The target is D,D-heptose 1,7-bisphosphate phosphatase: MKEAAVKLLILDRDGVINEDRPDFVKSPDEWLPIPGSLEAVSELSRAGYLLVVATNQSAIGRGIFDMATLNAIHAKLHRSVAESGGHIDAIFFCPHAPDAGCACRKPLPGMVLDIAKRFHVAPADCLMVGDSLRDLQAVSAVGGKPLLVRTGNGAKTEAKGDLPAGTQVFDNLAAVAQWLLHRPHPDAPARDAA

The starting nanobody, numbered sequentially rather than by an antibody scheme, is: QVQLQESGGGLVQAGDSLRLSCAASGRTLSTYSMGWFRQAPGKEREFVAASGIYTYYADSVKGRFTISRNNAKNTVYLQMNSLKPEDTAVYYCVAVDGMIIGILPRRGFYDYWGQGTQVTVSS

The predicted pose of the binder on its target:
Amino acid sequence: MKEAAVKLLILDRDGVINEDRPDFVKSPDEWLPIPGSLEAVSELSRAGYLLVVATNQSAIGRGIFDMATLNAIHAKLHRSVAESGGHIDAIFFCPHAPDAGCACRKPLPGMVLDIAKRFHVAPADCLMVGDSLRDLQAVSAVGGKPLLVRTGNGAKTEAKGDLPAGTQVFDNLAAVAQWLLHRPHPDAPARDAA
Amino acid sequence: QVQLQESGGGLVQAGDSLRLSCAASGRTLSTYSMGWFRQAPGKEREFVAASGIYTYYADSVKGRFTISRNNAKNTVYLQMNSLKPEDTAVYYCVAVDGMIIGILPRRGFYDYWGQGTQVTVSS
Repeated sequence: MKEAAVKLLILDRDGVINEDRPDFVKSPDEWLPIPGSLEAVSELSRAGYLLVVATNQSAIGRGIFDMATLNAIHAKLHRSVAESGGHIDAIFFCPHAPDAGCACRKPLPGMVLDIAKRFHVAPADCLMVGDSLRDLQAVSAVGGKPLLVRTGNGAKTEAKGDLPAGTQVFDNLAAVAQWLLHRPHPDAPARDAA
Repeated sequence: QVQLQESGGGLVQAGDSLRLSCAASGRTLSTYSMGWFRQAPGKEREFVAASGIYTYYADSVKGRFTISRNNAKNTVYLQMNSLKPEDTAVYYCVAVDGMIIGILPRRGFYDYWGQGTQVTVSS
């Protein structure tokens, strides 16, 4: 009989897993992992975390590229993570232009709420890793815990200040992984080795 | 709205094969994940298989069932080989809509459900 508490970590894509680009990641060739991030994803995945990406992808709504391009980028992401021994369980993306009036574009919490619902986690128990203020605001708006990494725009985000209350700051995703894997265990059972 | 239409169900004998098809219509989906659940009499719906960026199978069907898809037609297929009486169920096509890429063996993950097609495997 399986009775396991969900280990869930929500990740921004750009600036956390891969290098950020001011003019968008527009092809698989432009998607470049940040050193250490794929290994961190692998360690978390092997430790039983469900890893879910929440990413703003307004390039779709702006007409800069289409879903075939986004899917090609995400195929490289999945392949690269798999080559490191890990797995990304789902990618949630907001395709809307900034002025579309949608509910999903960060800093609005729509993606966090949808993830929480589908994964049966209370929104206030969600952990989200990001490099920009909007990532931290999206999870904080529902009482969850914001985790800031200094990669991507994160050092600038930290320096500007006014971070949501309770934000915890890390050098990179590898440091987040180390913290999660070495903190006191929740009441989740260990995975079977079989 | 997306509508899912299953076809290919029927009555077969143990050891036979069937191929189910499911076409998605309405609008072109931005999602990659389509798949199958089944419900045997008196049981809960259970995950069978799904195809998206990757493919995932329930343990009970691995090696016997193969999922495939035609992305241009938004159609998914389930080739069911070496059928057993235990495979008797209503098979439901499922899809994830919106802005989600992924596969989970959990019914609440899927937004769209077909009407179902009966597969009956006699001994």

All structures and binding outcomes here come from computation, not from experiment.

The first round combines I53L in the binder's CDR2 with I103G in CDR3. Ile53 rests against target His74 and His78, while Ile103 only grazes target Asp89. The variant is predicted to bind more tightly and becomes the reference. Leu53 reaches target Ile88, Ala90 and Ile91, and its backbone hydrogen-bonds to His78. Binder Tyr54 gains packing and a hydrogen bond with target Ile88, while Gly103 makes no lasting contact. Leucine may fit this nonpolar patch better, though either substitution could be responsible.

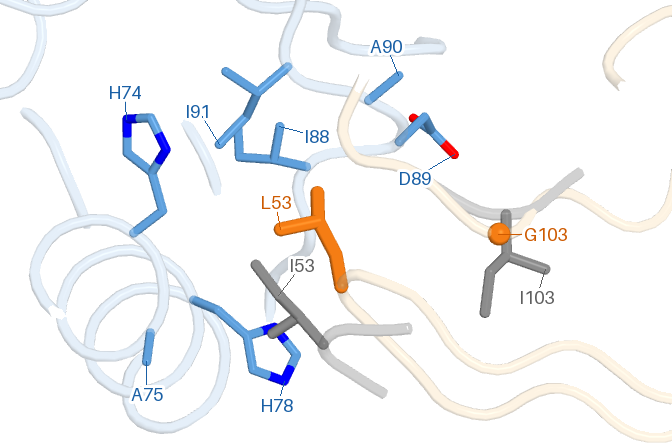
I53L and I103G near target His78 and Ile88 to Ile91, with old side chains gray, new ones orange and target residues blue. These views use one predicted model apiece and draw its polar contacts as dashes; the discussion ignores those that don't recur across predictions.

Next, L53G and Y54G remove two CDR2 side chains: the leucine on that patch, and a tyrosine lying against target His78, His87 and Ile88. Predicted binding is far weaker, and no reliable pose emerges. Adjacent glycines probably cost packing and loosen the loop.

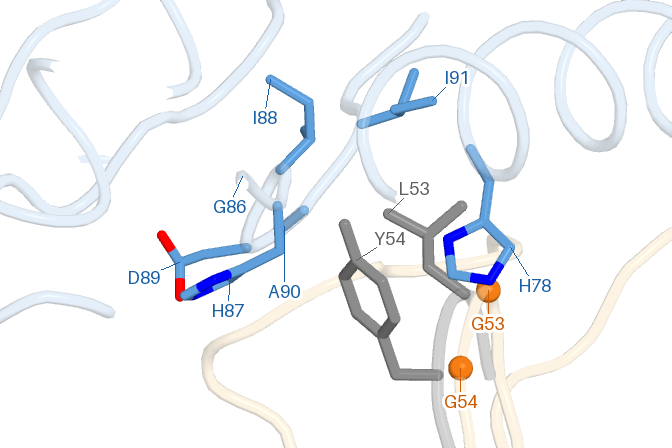
L53G and Y54G laid onto the reference pose, near target His78, His87 and Ile88.

Round three tries M99V and D111Y in CDR3. Met99 pairs its backbone with target Phe93 and touches Pro95, while Asp111 forms a salt bridge with target Arg118. This design is predicted to bind much more weakly, and its placement is uncertain. The shorter valine may fall short of the proline, and tyrosine cannot supply the charge.

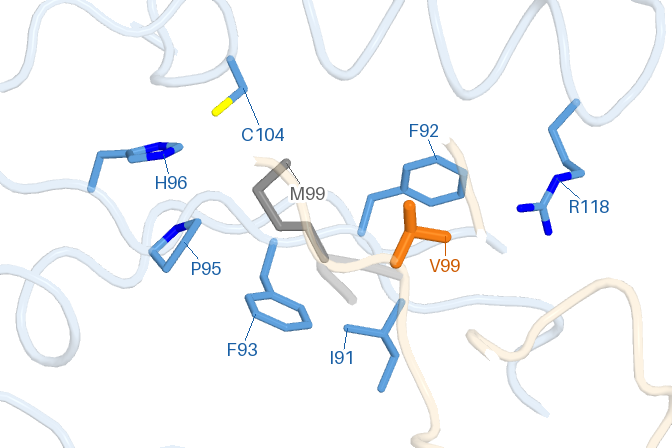
M99V beside target Phe93 and Pro95.

Y56L and I100L alter a CDR2 tyrosine that brushes target His87 and a CDR3 isoleucine seated on target Phe92 and Arg118. Modelled binding weakens sharply, leaving no dependable contacts to inspect. Leucine keeps position 100 hydrophobic, so any harm there would presumably come from its different branching.

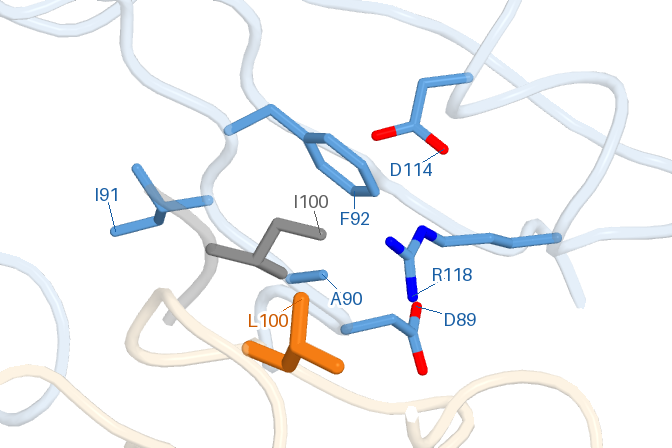
I100L on the reference pose, near target Phe92 and Arg118.

Round five puts two aspartates into CDR3 with G102D and L104D. Gly102 skims target Asp89 and Ala90, and Leu104 leans on target Asp89 and Phe119. The pair is predicted to bind far more weakly, without a settled pose. Repulsion from Asp89 and the cost of burying charge are plausible causes.

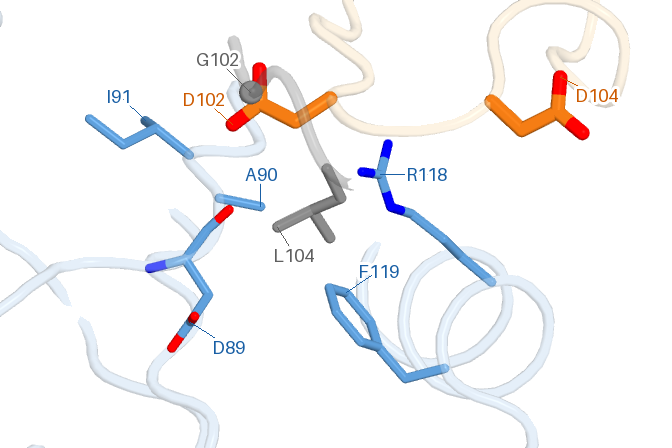
G102D and L104D near target Asp89, Ala90 and Phe119.

L53G returns alongside M99L, changing the binder residues that meet target Ile88, Ala90 and Ile91 on one side and Pro95 on the other. Much weaker binding is predicted, and the complex cannot be modelled with confidence. Both Gly53 variants have fared badly, which suggests that Leu53's packing matters without isolating it.

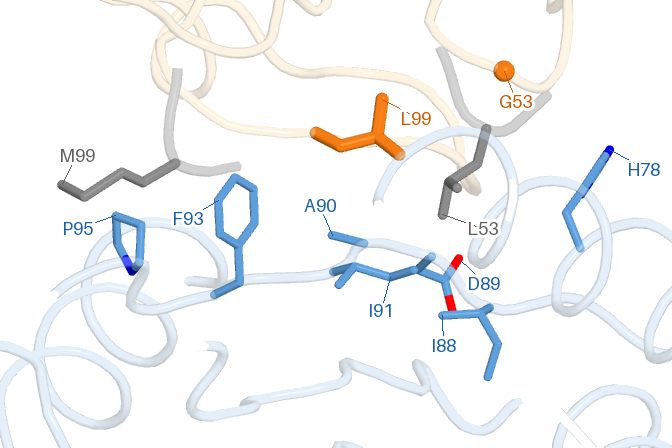
L53G and M99L on the reference pose, near target Ile88, Ile91 and Pro95.

In round seven the substitutions are I101R and R106K, both in CDR3. Ile101 contacts target His74 and Phe93 and pairs its backbone with Ile91. Arg106 lightly touches target Leu50, Arg118 and Phe119. The variant is expected to bind far more weakly and finds no convincing position. A long, charged side chain probably suits Ile101's aromatic surroundings poorly.

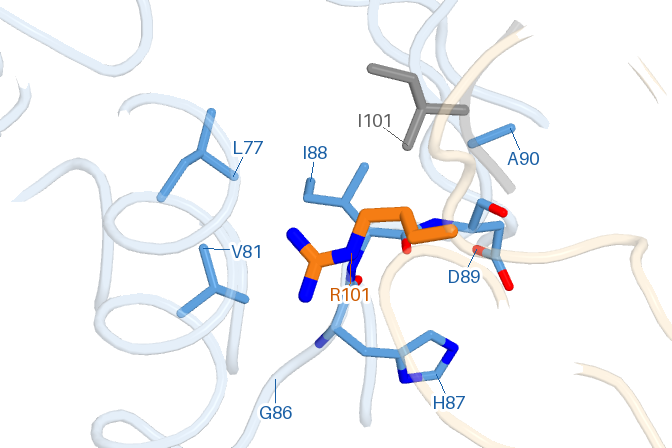
I101R on the reference pose, near target Leu77, Val81 and Ile88.

Y56F with R106K makes conservative changes at two marginal contacts, binder Tyr56 by target His87 and binder Arg106 by target Leu50, Arg118 and Phe119. Predicted binding falls steeply, and the pose is unreliable. Such faint contacts do not explain the loss.

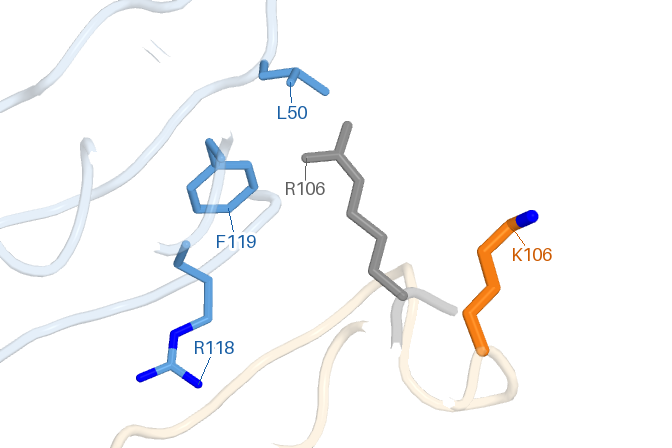
R106K beside target Leu50, Arg118 and Phe119.

Round nine pairs the same R106K with I100V, trimming the binder isoleucine that lies on target Phe92 and Arg118. This too is predicted to bind much more weakly. Val100 keeps Phe92 but loses Arg118, Lys106 merely grazes target His120, and binder Leu53 leaves target Ala90. Valine may be too short, although R106K, now shared by three large losses, is also suspect.

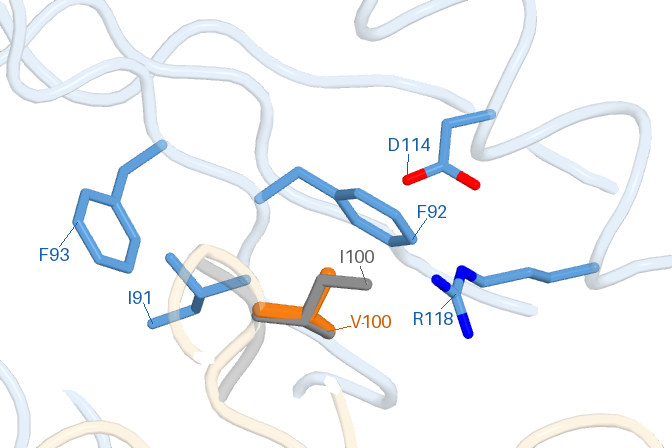
I100V beside target Phe92 and Arg118.

Further along CDR3 come G108A and F109Q. Gly108 has no persistent contact, whereas Phe109 nestles against target Arg118 and Phe119 and hydrogen-bonds to Arg118 through its backbone. Binding is computed to be far weaker, with no trustworthy pose. Glutamine likely replaces the ring poorly, and alanine may restrict the loop's turn.

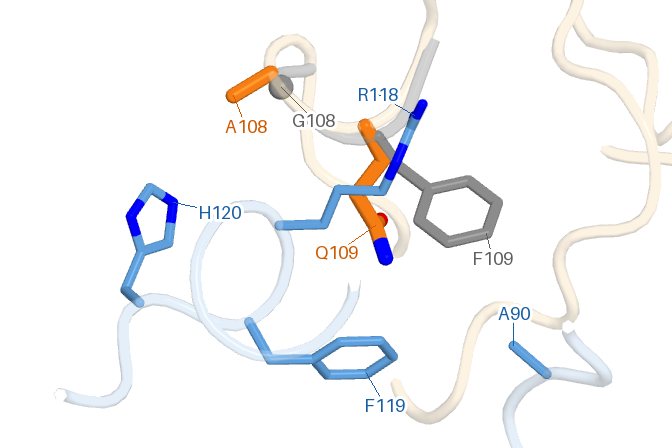
G108A and F109Q on the reference pose, near target Arg118 and Phe119.

Round eleven revisits I100L, at the contact with target Phe92 and Arg118, and adds G108R at the unengaged glycine. The design is predicted to bind far more weakly and cannot be placed securely. Isoleucine's shape may matter, or the added arginine may be unwelcome near target Arg118.

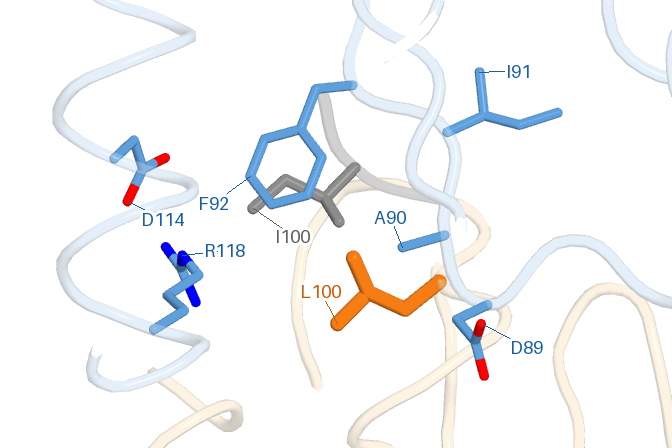
I100L on the reference pose, with target Phe92, Asp114 and Arg118.

G98A and G102L give side chains to two CDR3 glycines, the first just touching target Phe93 and the second target Asp89 and Ala90. Tighter binding is predicted, and both enter the reference. The new residues still make only glancing contact, but their neighbors rearrange. Binder Gly103 pairs its backbone with target Asp89, and binder Arg106 gains a salt bridge to Asp89 and packing against target Phe119. In exchange, binder Leu53, Tyr54 and Leu104 lose their packing against target Ala90, Ile88 and Phe119, respectively. The likely benefit is a less flexible, better-shaped loop.

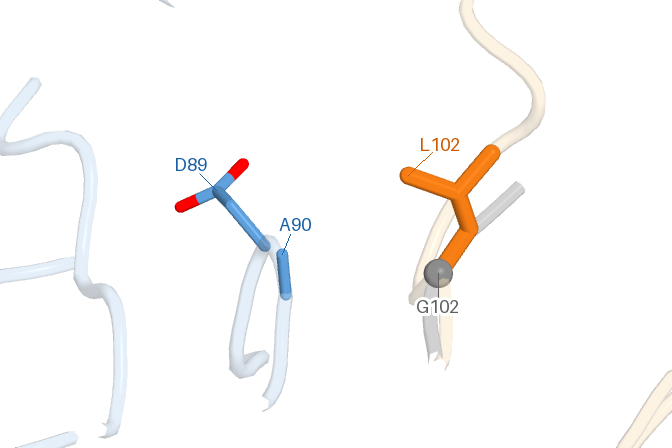
G102L beside target Asp89 and Ala90.

Round thirteen makes Y54G and M99Y. Binder Tyr54 now rests only on target His78, while Met99 still meets target Phe93 and Pro95. The result is predicted to bind more tightly and takes over as the reference. Tyr99 preserves the backbone bond and spreads across target Phe93, Pro95 and His96, while Gly54 scarcely reaches His78. An aromatic side chain among those rings plausibly drives the gain, though Y54G may contribute.

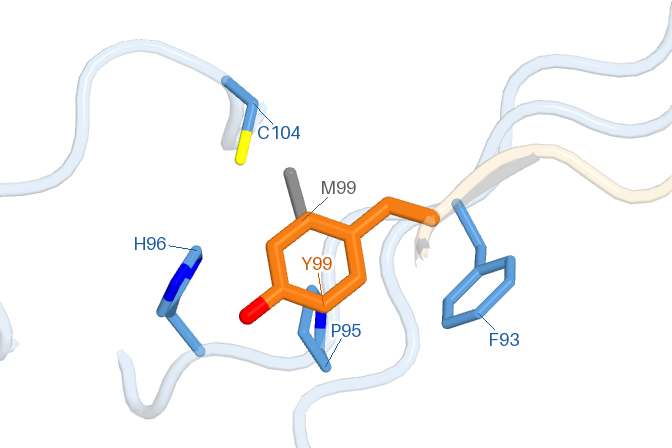
M99Y beside target Phe93, Pro95 and His96.

S30G and D111S change a CDR1 serine with no regular contact and the binder aspartate paired with target Arg118. Predicted binding is about the same, so the reference stands. Gly30 brushes target Met67, Ser111 disengages, and binder Phe109 loses its backbone bond. Binder Asp97 takes up a salt bridge to Arg118, which may compensate.

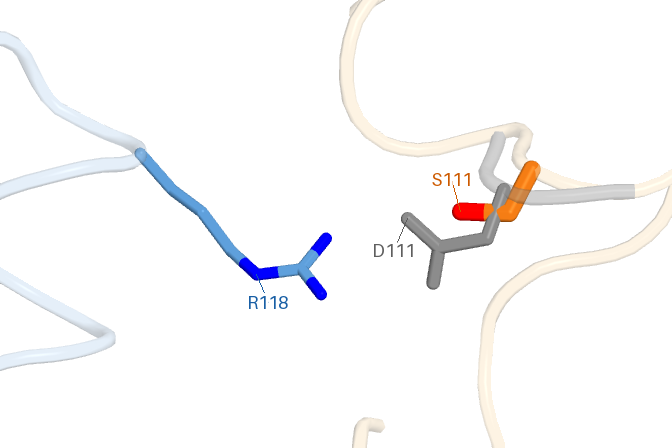
D111S beside target Arg118.

Round fifteen tests A98P and L102G, at binder residues in slight contact with target Phe93 and with Asp89 and Ala90, respectively. The variant is predicted to bind more weakly. Those light contacts persist, but binder Gly103 loses its bond to target Asp89 and binder Arg106 leaves target Phe119. Binder Leu104 shifts from target His87 to Phe119, and Leu53 regains target Ala90. This partial reversal of round twelve supports a loop-shaping role for Leu102, although proline could also disturb the backbone.

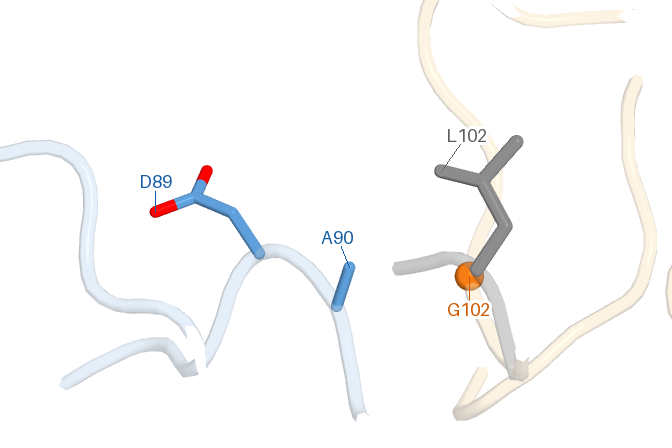
L102G beside target Asp89 and Ala90.

G54W and L102T follow, where binder Gly54 skims target His78 and Leu102 skims target Asp89 and Ala90. The prediction is for much weaker binding. Trp54 settles against His78, Thr102 stays peripheral, and binder Leu104 loses target His87. These small changes hardly account for so large a drop.

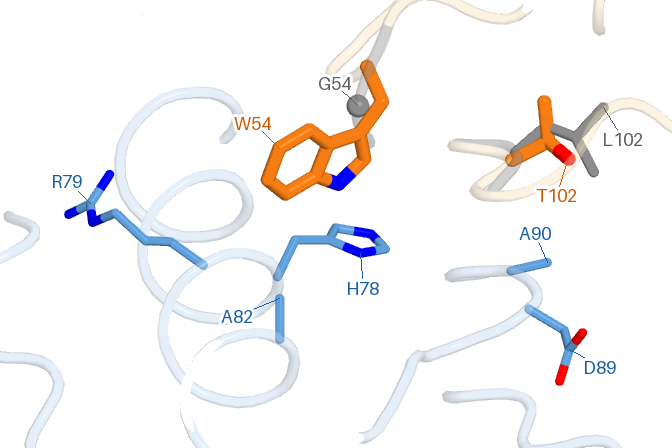
G54W and L102T near target His78, Asp89 and Ala90.

In round seventeen, Y99D replaces the binder ring covering target Phe93, Pro95 and His96, and G108V enlarges a glycine that now grazes target Arg118. The design is expected to bind far more weakly, with its pose unresolved. Aspartate probably forfeits the ring packing, and valine may strain a turn that needs glycine.

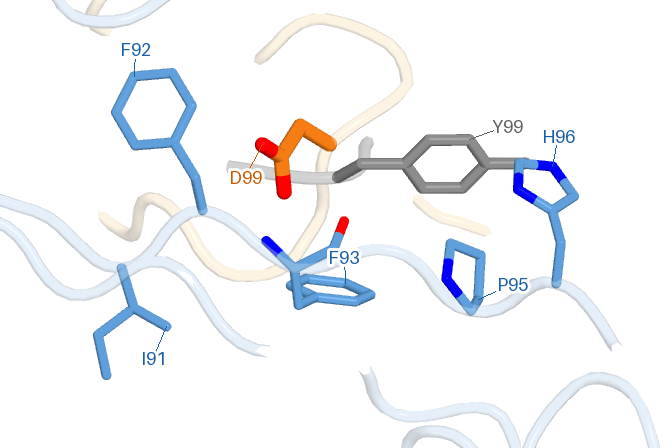
Y99D on the reference pose, near target Phe93, Pro95 and His96.

L53A and G103N shorten the binder leucine lying on target His78, Ile88 and Ile91 and replace the glycine bonded to target Asp89. Far weaker binding is predicted, and no credible complex forms in the model. Alanine may leave a gap, while asparagine may crowd the close backbone approach.

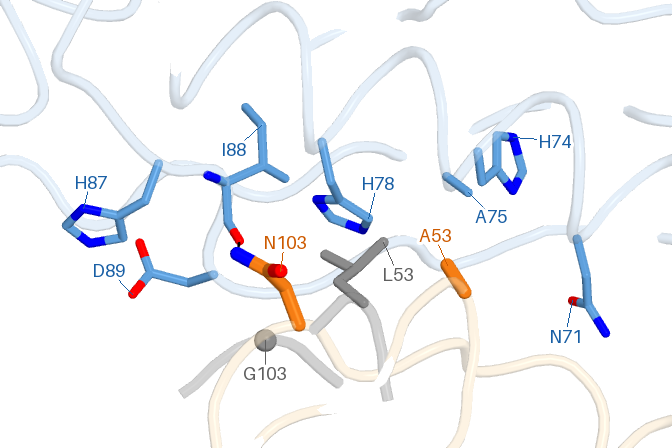
L53A and G103N near target His78, Ile88 and Asp89.

The best design is therefore the one from round thirteen, carrying I53L, Y54G, G98A, M99Y, G102L and I103G. It has a confidently modelled interface and is predicted to bind far more tightly than the starting nanobody.

Its sequence is: QVQLQESGGGLVQAGDSLRLSCAASGRTLSTYSMGWFRQAPGKEREFVAASGLGTYYADSVKGRFTISRNNAKNTVYLQMNSLKPEDTAVYYCVAVDAYIILGLPRRGFYDYWGQGTQVTVSS

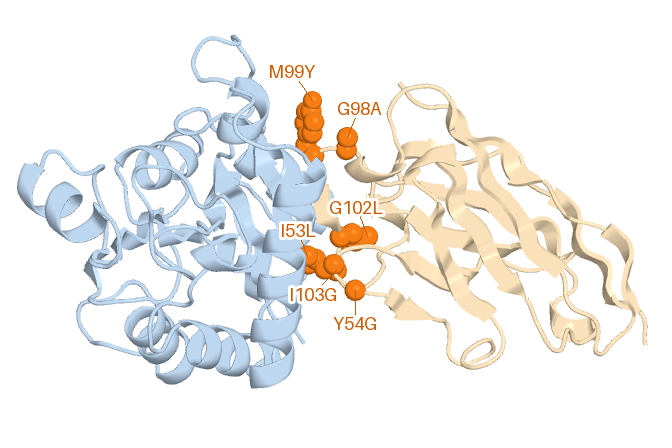
The final complex, with the target pale blue, the binder pale orange and side chains changed from the start as orange spheres.

For this target, the predictions favor a CDR3 that pairs its backbone along the target's, with binder positions 99, 101 and 103 meeting target Phe93, Ile91 and Asp89. Around that pairing they favor well-fitted hydrophobic and aromatic side chains: tyrosine at 99 over target Pro95 and His96, isoleucines at 100 and 101 against target Phe92 and Phe93, phenylalanine at 109 by target Arg118 and Phe119, and CDR2 leucine at 53 on target His78, Ile88 and Ile91.

In the binder, Ala98 and Leu102 appear to shape the loop, with glycine preferred at 103 and 108, leucine at 104 and arginine at 106. Position 54 needs no large side chain, and Asp111 seems dispensable when another acidic residue can meet target Arg118. The predictions disfavor shrinking 53, adding charge at 99, 101, 102 or 104, and even conservative swaps at 100 or 106. Because every substitution came with a partner, each of these preferences remains an inference.